A binder for this site on an ArsR family transcriptional regulator from Bacillus faced a problem of charge and hydration. The surface mixed several acidic side chains with an arginine, aromatic rings and polar loops. Covering such groups strips away their water, a cost that must be repaid with well-placed hydrogen bonds, salt bridges and close packing.

Target sequence: MQKTILEMEKVSSILKLLGDKTRLAMMRMVYEQEYCVCNFVDIFKMSQPSISQHVRKLKDAGLVTEERRGQWIYYSMNTESEYYELVQDVIRHVDLPEGAITCDDNCCN

Starting nanobody (VHH) sequence: QVQLVESGGGLVQAGGSLRLSCAASGFTIPIVNMYWYRQAPGKEREWVAAIMWSKGRTEYADSVKGRFTISRDNAKNTVYLQMNSLKPEDTAVYYCYVYSHKKYWGQGTQVTVSA

This is the structural model for those sequences.
């Protein structure tokens, strides 16, 4: 596996972001499939503002991309991120949160 | 690997109908959300319709709502786009799209609607 040399401070900030249990799980999830905020609300049992704050931090760091479809915004892993391989190295150590595969999309209606 | 093969495009007069198909294979998770996008010459690719894997909920762009219907046949692992009341503005290459670990696009099928 080839490694790109990254700046120390930037790697540290990415690792701090992923050190949060909720954001770590979010990154593990969006590696598998696209999810909207309501999917995260359902799975993590957290308020929508709290979920949106976590997602915004991941987006601002360039770790996820968003796609608007109608009134809904869906998130997926940013495979073009310079931190993509670093994120994969971290998330391969954890499983999907309970319910992530069977999440009912009705919460996005 | 994930493969998406679209078919059913062609030339049709305004007011006519076409049915597009997208056969999908290679998923590690058996069923994924499936989407249609389109791209007209000189324009950005735009979302058209979605069908969700869980209960088959559908969503449509405002420009096609009431005229287009997305559906799927799980036994054939195929998604369809029934396009009715076609307008010249619907002329585009239509793409099937899924996300499974990364973004996958089909090769596209041309739809041309003549006045």
């Amino acid at each position: 596996m080839q490694k790109t040399i990254l700046e120390m401070e930037k790697v540290s900030s990415i690792l701090k972001l992923l050190g949060d249990k909720t954001r770590l799980a979010m990154m593990r999830m969006v590696y598998e499939q696209e999810y909207c905020v309501c999917n995260f609300v359902d799975i993590f049992k957290m308020s929508q503002p709290s979920i949106s704050q976590h997602v915004r931090k991941l987006k601002d760091a360039g770790l996820v991309t968003e796609e608007r479809r109608g009134q809904w915004i869906y998130y997926s892993m940013n495979t073009e991120s310079e931190y993509y391989e670093l994120v994969q190295d971290v998330i391969r150590h954890v499983d999907l949160p309970e319910g992530a595969i069977t999440c009912d999309d009705n919460c996005c209606n | 690997q994930v493969q998406l093969v679209e078919s059913g495009g062609g030339l049709v007069q305004a007011g006519g109908s076409l049915r597009l198909s997208c056969a999908a294979s290679g998923f590690t998770i058996p069923i994924v959300n499936m989407y249609w996008y389109r791209q007209a010459p000189g324009k950005e690719r735009e979302w058209v319709a979605a069908i969700m894997w869980s209960k088959g909920r559908t969503e449509y762009a405002d420009s096609v709502k009431g005229r287009f219907t997305i559906s799927r046949d799980n036994a054939k692992n195929t998604v369809y786009l029934q396009m009715n009341s076609l307008k010249p503005e619907d002329t585009a290459v239509y793409y099937c799209y899924v996300y499974s670990h990364k973004k996958y696009w089909g090769q596209g099928t041309q739809v041309t609607v003549s006045a």

Residues were numbered sequentially along each chain, not by an antibody scheme, and CDR1 to CDR3 denote the nanobody's binding loops. All structures and outcomes came from computational prediction, with nothing measured in the laboratory. Each trial added mutations to the baseline, the best design so far, and was compared with it.

## Trial 1: I29V, K55R, S100R

In the binder, Lys55 of CDR2 formed a salt bridge with target Asp104, Ser100 of CDR3 grazed target Glu32, and Ile29 of CDR1 had no steady partner. The mutations were expected to hurt and were dropped. Arg55 paired with target Asp105 instead, and Arg100 with target Glu32. These plausible salt bridges did not explain the decline.

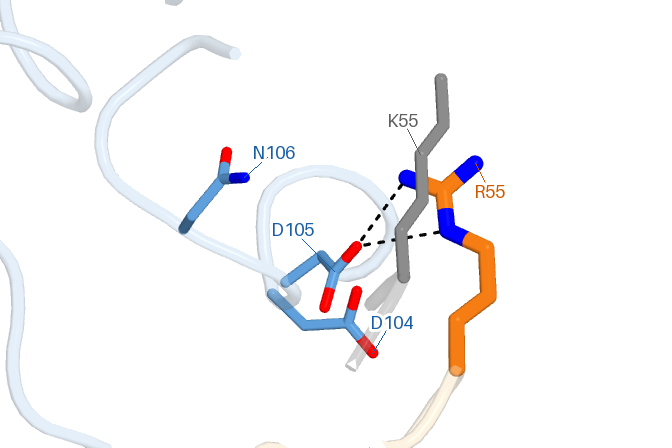
K55R near target Asp104 and Asp105, with the old side chain gray, the new one orange and target residues blue. Here and below, any dashes link polar atoms that lie close in one sampled model; the description keeps to bonds found in a majority of the models.

## Trial 2: E59D, Y99W, H101R

Binder Glu59 in CDR2 made only light contacts. In CDR3, Tyr99 hydrogen-bonded to the backbone of target Val30 and Met77, and His101 to target Glu32. This set was expected to help and became the baseline.

The binder shifted, and its Asp59 bonded to the backbone of target Gln71. Trp99 lay against target Gln33, Glu34, Ser76 and Met77, while Arg101 kept a backbone bond to target Glu32 and formed a salt bridge with it. Charge pairing and a broader ring may both have contributed.

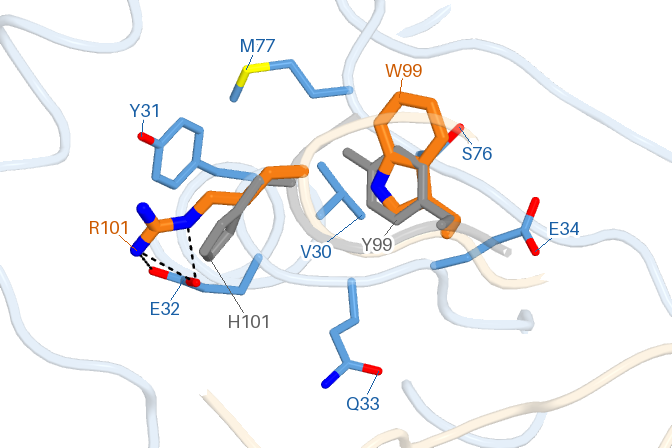
Y99W and H101R with target Val30 through Glu34, Ser76 and Met77.

## Trial 3: I29T, W99L

Binder Ile29 now rested on target Glu32, Gln33 and Ile101, and Trp99 covered the patch around target Ser76. Little change was expected, so the baseline stood. Thr29 made only faint contact, while Leu99 touched target Glu34 and Ser76. Its new backbone bond to that glutamate perhaps offset the lost packing.

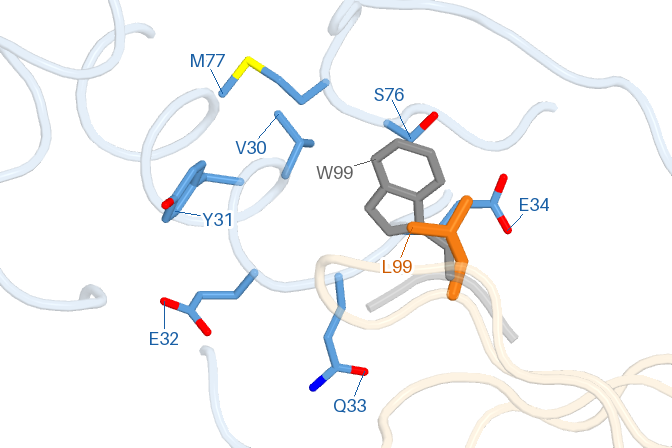
W99L with target Gln33, Glu34, Ser76 and Met77.

## Trial 4: D59K, S100G

Binder Asp59 bonded to the backbone of target Gln71, and Ser100 brushed target Glu32. The pair was expected to hurt badly and was discarded. Lys59 reached target Trp72, Tyr74 and Asp105, but the binder moved and CDR1 lost contacts with target Gln33 and Ile101. The reversed charge may have favored a poorer placement, or glycine may have loosened CDR3.

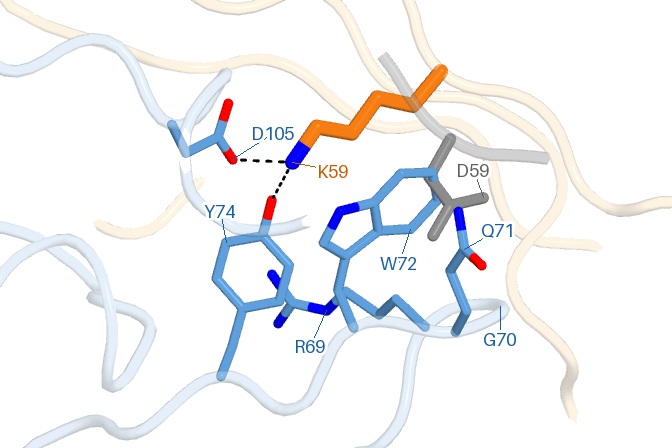
D59K with target Gln71, Trp72, Tyr74 and Asp105.

## Trial 5: P30I, Y35W

In CDR1, Pro30 made a backbone bond to target Gln33 and touched target Ile101, Cys103 and Cys107. Binder Tyr35 hydrogen-bonded to target Glu34 and Arg69. Replacing both was expected to hurt greatly, and the baseline remained.

In the shifted complex, Ile30 had no stable contact and Trp35 lacked the bond to target Arg69. A tyrosine hydroxyl can donate and accept hydrogen bonds, whereas tryptophan's ring NH only donates, which may explain part of the loss.

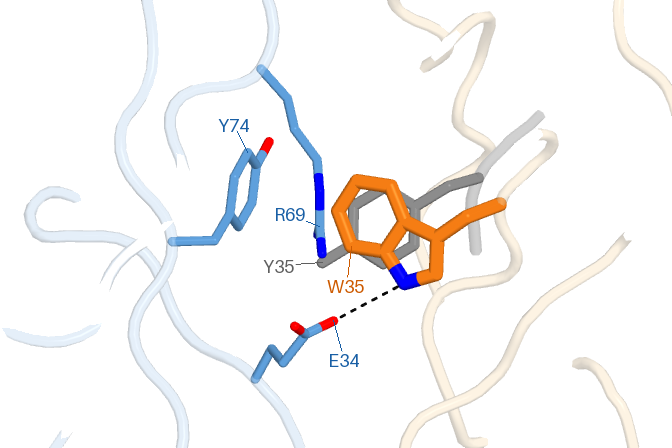
Y35W with target Glu34, Arg69 and Tyr74.

## Trial 6: W53Y, S100K

Trp53 in CDR2 lay on target Thr102 and Cys103, while binder Ser100 skimmed target Glu32. These mutations were expected to help, and both were carried forward. Tyr53 settled against target Tyr35 and Cys103, and binder Ile31 gained a backbone bond to target Gln33. Lys100 still hardly reached target Glu32. The smaller ring may have fitted better, or the added positive charge may have suited the acidic surface.

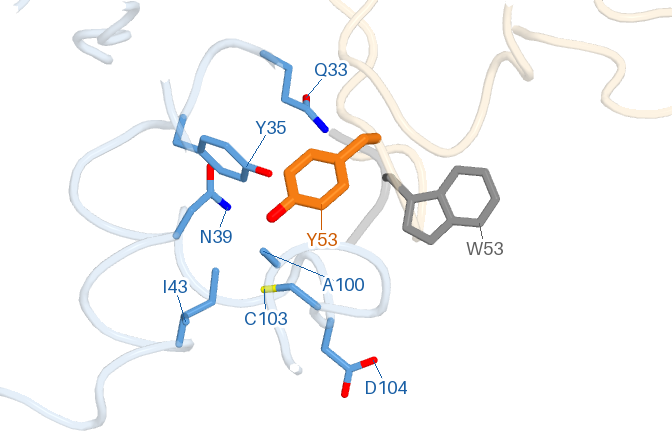
W53Y with target Gln33, Tyr35, Asn39 and Cys103.

## Trial 7: S54V, R101V

Ser54 in CDR2 bonded to the backbone of target Cys103, and binder Arg101 paired with target Glu32. The two valines were expected to hurt severely and were not kept. The binder shifted, with Val54 making only slight contacts and Val101 retaining the backbone bond without the salt bridge. Losing two polar interactions was a likely cause.

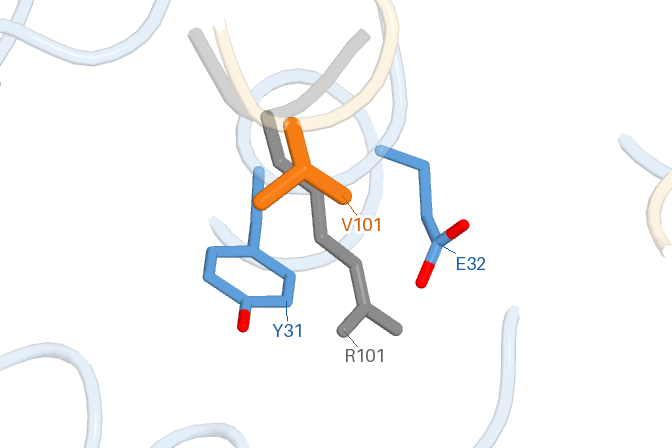
R101V with target Tyr31 and Glu32.

## Trial 8: I31L, R101K

Binder Ile31 bonded through its backbone to target Gln33, while Arg101 engaged target Tyr31 and Glu32. The exchange was expected to make little difference, leaving the baseline in place. Both backbone bonds survived, and Lys101 preserved the packing but not the salt bridge. That particular bridge therefore seemed dispensable when a long, positive side chain remained.

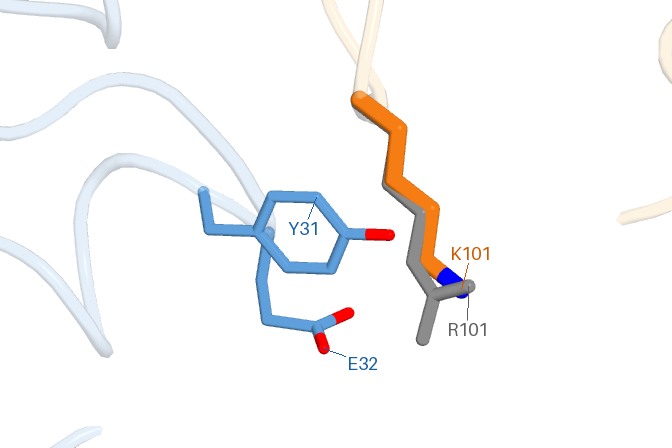
R101K with target Tyr31 and Glu32.

## Trial 9: Y53F, Y97K

Binder Tyr53 touched target Tyr35 and Cys103, and Tyr97 in CDR3 lightly met target Glu34 and Arg69. Together the mutations were expected to hurt substantially, so neither was retained. Phe53 lay on target Tyr35 and Ile101. Lys97 paired with target Glu34 but sat near the positive target Arg69, and binder Trp99 lost some packing. Repulsion may have outweighed the new salt bridge, although the missing hydroxyl at binder position 53 could also have mattered.

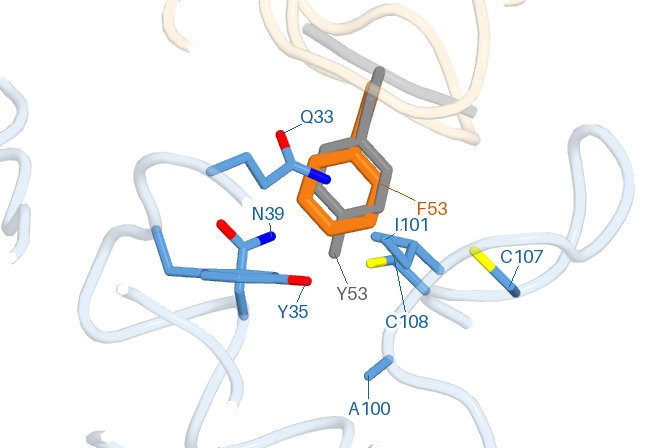
Y53F with target Gln33, Tyr35, Asn39 and Ile101.

## Trial 10: I31V, Y97L

Binder Ile31 supplied a backbone bond to target Gln33, and Tyr97 bordered target Glu34 and Arg69. This pair was expected to hurt heavily and was set aside. The complex could not be modelled with confidence, so no contacts could be trusted to explain why.

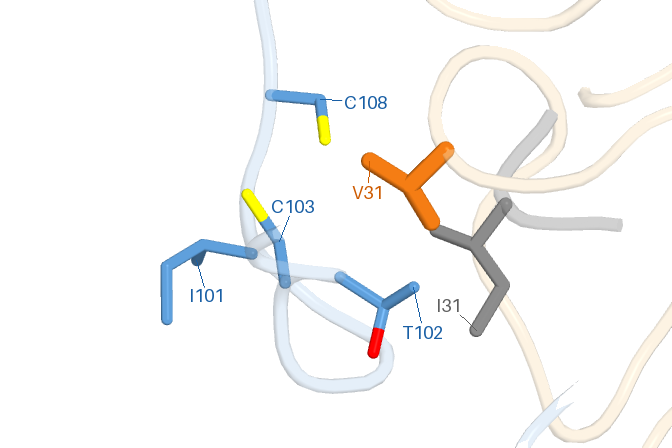
I31V with target Ile101, Thr102, Cys103 and Cys108.

## Trial 11: Y97L, R101K

Binder Tyr97 again started at the edge of target Glu34 and Arg69, with Arg101 bridged to target Glu32. The combination was expected to hurt, and the baseline held. The binder moved, Leu97 only grazed target Arg69, and Lys101 lacked the salt bridge. Since R101K had been tolerated alongside I31L, suspicion fell on Y97L, though it was not tested alone.

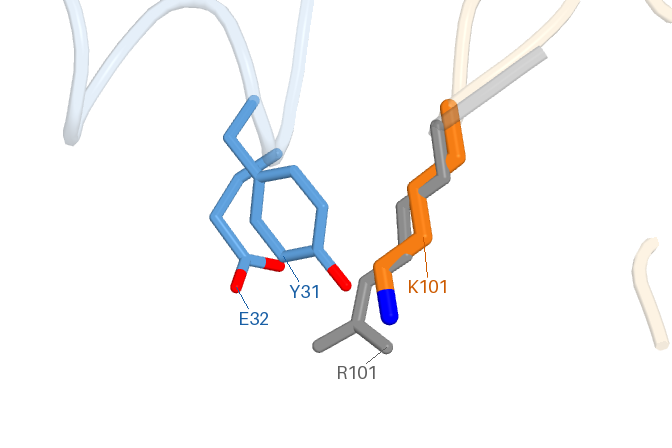
R101K beside target Tyr31 and Glu32.

## Trial 12: K55G, W99F

Binder Lys55 rested on target Asp105, while Trp99 by now spanned target Val30 through Glu34, Ser76 and Met77. The mutations were expected to hurt and were dropped. Gly55 had no steady contact, and Phe99 covered only target Gln33, Glu34, Ser76 and Thr79. Either reduced coverage or the loss of positive charge beside an acidic loop could have been responsible.

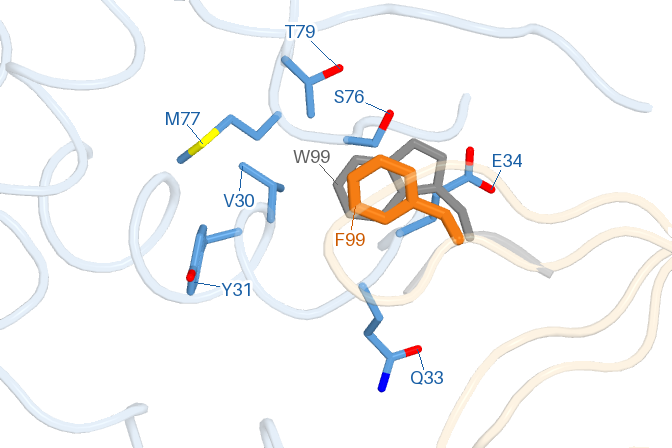
W99F with target Gln33, Glu34, Ser76 and Thr79.

## Trial 13: Y35I, D59L

Binder Tyr35 linked target Glu34 and Arg69, and Asp59 lay loosely along target Arg69 through Trp72. These aliphatic replacements were expected to hurt greatly and were rejected. No reliable arrangement of the complex emerged, so blaming the removal of polar groups remained a chemical guess.

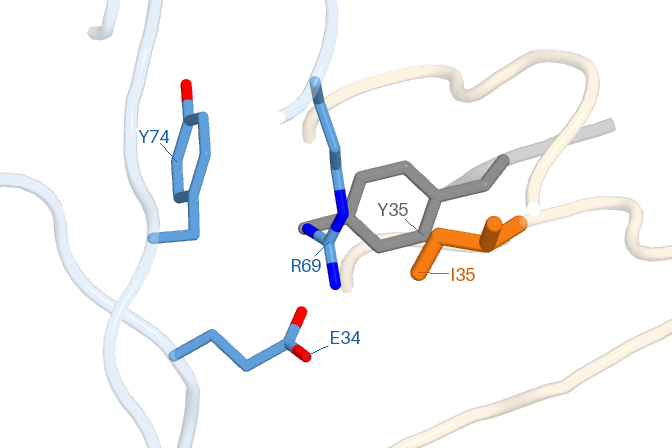
Y35I with target Glu34, Arg69 and Tyr74.

## Trial 14: K55F, W99Y

Binder Lys55 contacted target Asp105, and Trp99 covered the patch between target Val30 and Met77. Changing them was expected to hurt badly, so the baseline stayed. Phe55 found no lasting partner, and Tyr99 touched just target Gln33, Glu34 and Ser76. As in trial 12, lost charge and lost coverage were confounded. Leucine's earlier tolerance at binder position 99 cautioned against blaming size alone.

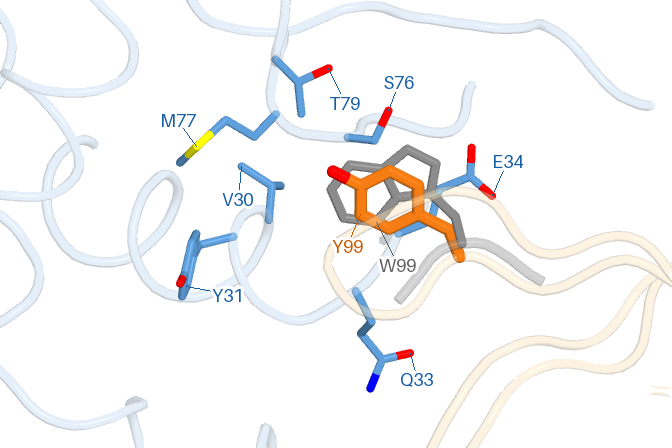
W99Y with target Val30, Gln33, Glu34, Ser76 and Met77.

## Trial 15: V32I, R101I

Val32 in CDR1 leaned on target Gln33, and binder Arg101 paired with target Glu32. The isoleucines were expected to hurt and were not adopted. Ile32 added contacts with target Tyr35 and Ile101, while Ile101 kept its backbone bond to target Glu32 but lost the packing and salt bridge there. Echoing trial 7, this suggested that a branched, uncharged residue suited binder position 101 poorly.

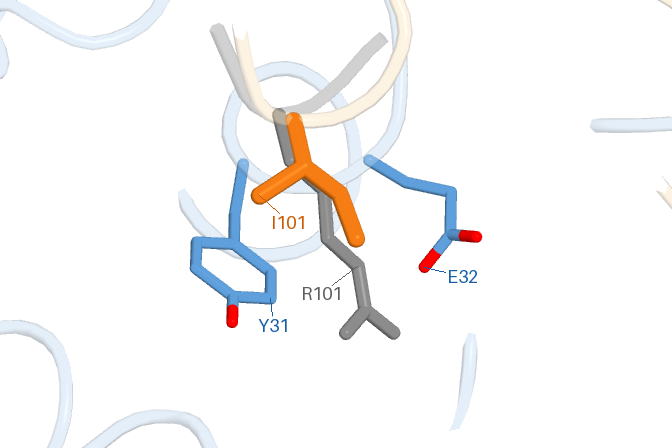
R101I with target Tyr31 and Glu32.

## Trial 16: V32F, D59E

Binder Val32 touched target Gln33, while Asp59 scarcely reached target Trp72 and its neighbors. The pair was expected to help and gave the new baseline. Phe32 stayed on target Gln33, and Glu59, the starting residue restored, packed against target Trp72 and hydrogen-bonded to it. Binder Asn33 also bonded to the backbone of target Glu34. Glutamate's extra methylene probably supplied reach, though the phenyl ring may have contributed too.

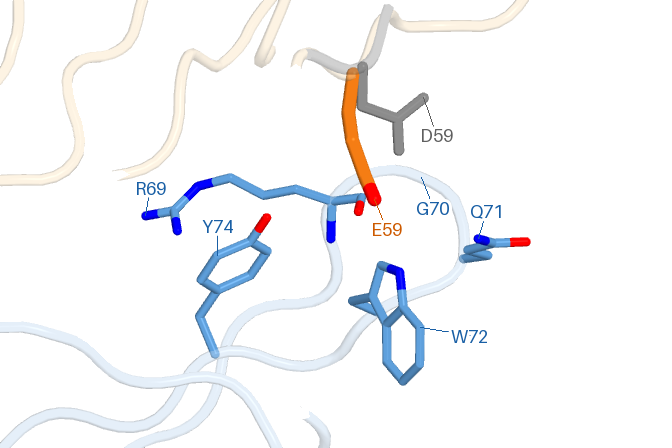
D59E with target Arg69, Gln71, Trp72 and Tyr74.

## Trial 17: Y35I, S54R

Binder Tyr35 bonded to target Glu34 and Arg69, whereas Ser54 now only brushed target Ile101. The mutations were expected to hurt severely and were discarded. Arg54 gained contacts with target Ile101 and Asp104, but Ile35 made neither of tyrosine's hydrogen bonds, and binder Tyr37 lost its bond to target Arg69. Gains in CDR2 apparently could not repay the disruption of this network.

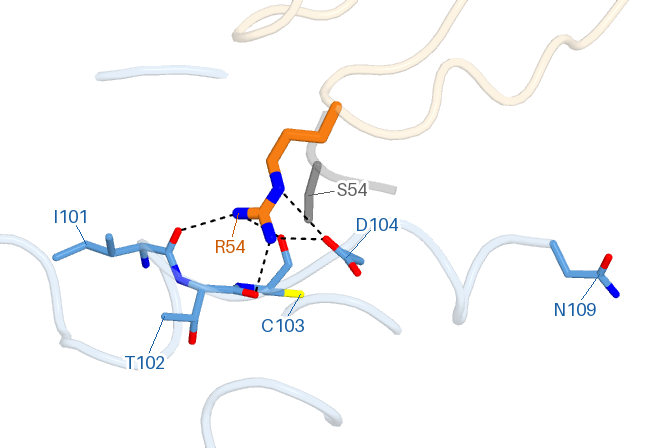
S54R with target Ile101 through Asp104.

## Trial 18: Y53R, Y97H

Binder Tyr53 lay against target Tyr35, Asn39 and Ile101, and Tyr97 skirted target Glu34 and Arg69. These mutations were expected to help, and both were kept.

Arg53 hydrogen-bonded to target Gln33 and Asn39 and to the backbone of target Glu34 and Cys103, and formed a salt bridge with target Asp105. His97 only grazed target Arg69. Arginine's several donors plausibly suited this oxygen-rich region, although its effect was not separated from that of histidine.

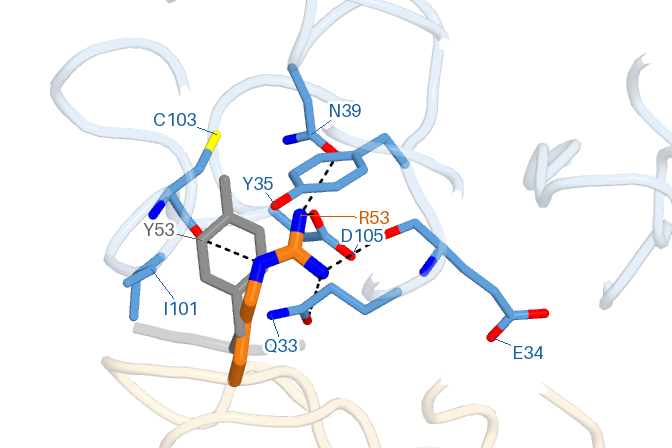
Y53R with target Gln33, Glu34, Asn39, Cys103 and Asp105.

## What the predictions favored

The design from trial 18 was the best overall, with a confidently modelled interface, and was expected to bind far better than the start. It carried V32F, W53R, Y97H, Y99W, S100K and H101R.

Final sequence: QVQLVESGGGLVQAGGSLRLSCAASGFTIPIFNMYWYRQAPGKEREWVAAIMRSKGRTEYADSVKGRFTISRDNAKNTVYLQMNSLKPEDTAVYYCHVWKRKKYWGQGTQVTVSA

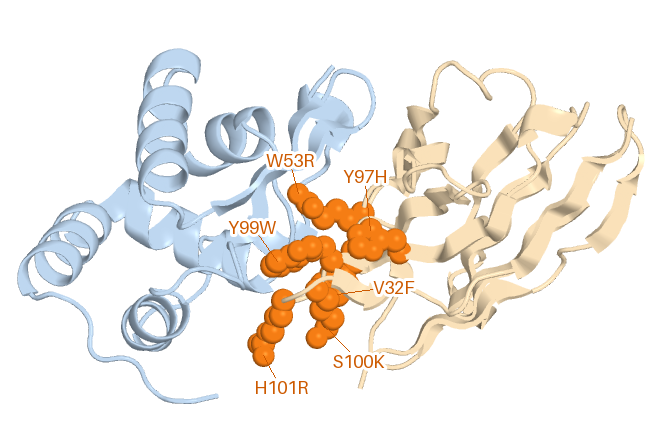
The final complex, with the target pale blue, the binder pale orange and side chains that differ from the start as orange spheres.

Because mutations always came in groups, preferences at single positions remained inferences. The predictions favored keeping binder Tyr35 to link target Glu34 and Arg69, supported by framework Tyr37 and Trp47. They also favored long, positive side chains facing acidic patches: Arg53 and Lys55 near target Asp104 and Asp105, and arginine or lysine at binder position 101 beside target Glu32. Binder Trp99 gave broad packing, though leucine was tolerated in an earlier baseline. Binder Phe32 against target Gln33 and Glu59 against target Trp72 completed the preferred pattern.

The predictions disfavored designs that replaced binder Tyr35 or Lys55, or that placed valine or isoleucine at binder position 101, or lysine or leucine at 59 or 97. Positive charge needed the appropriate surroundings even on this acidic site, since designs with a new salt bridge still fared poorly when it lay beside target Arg69 or came with lost contacts elsewhere.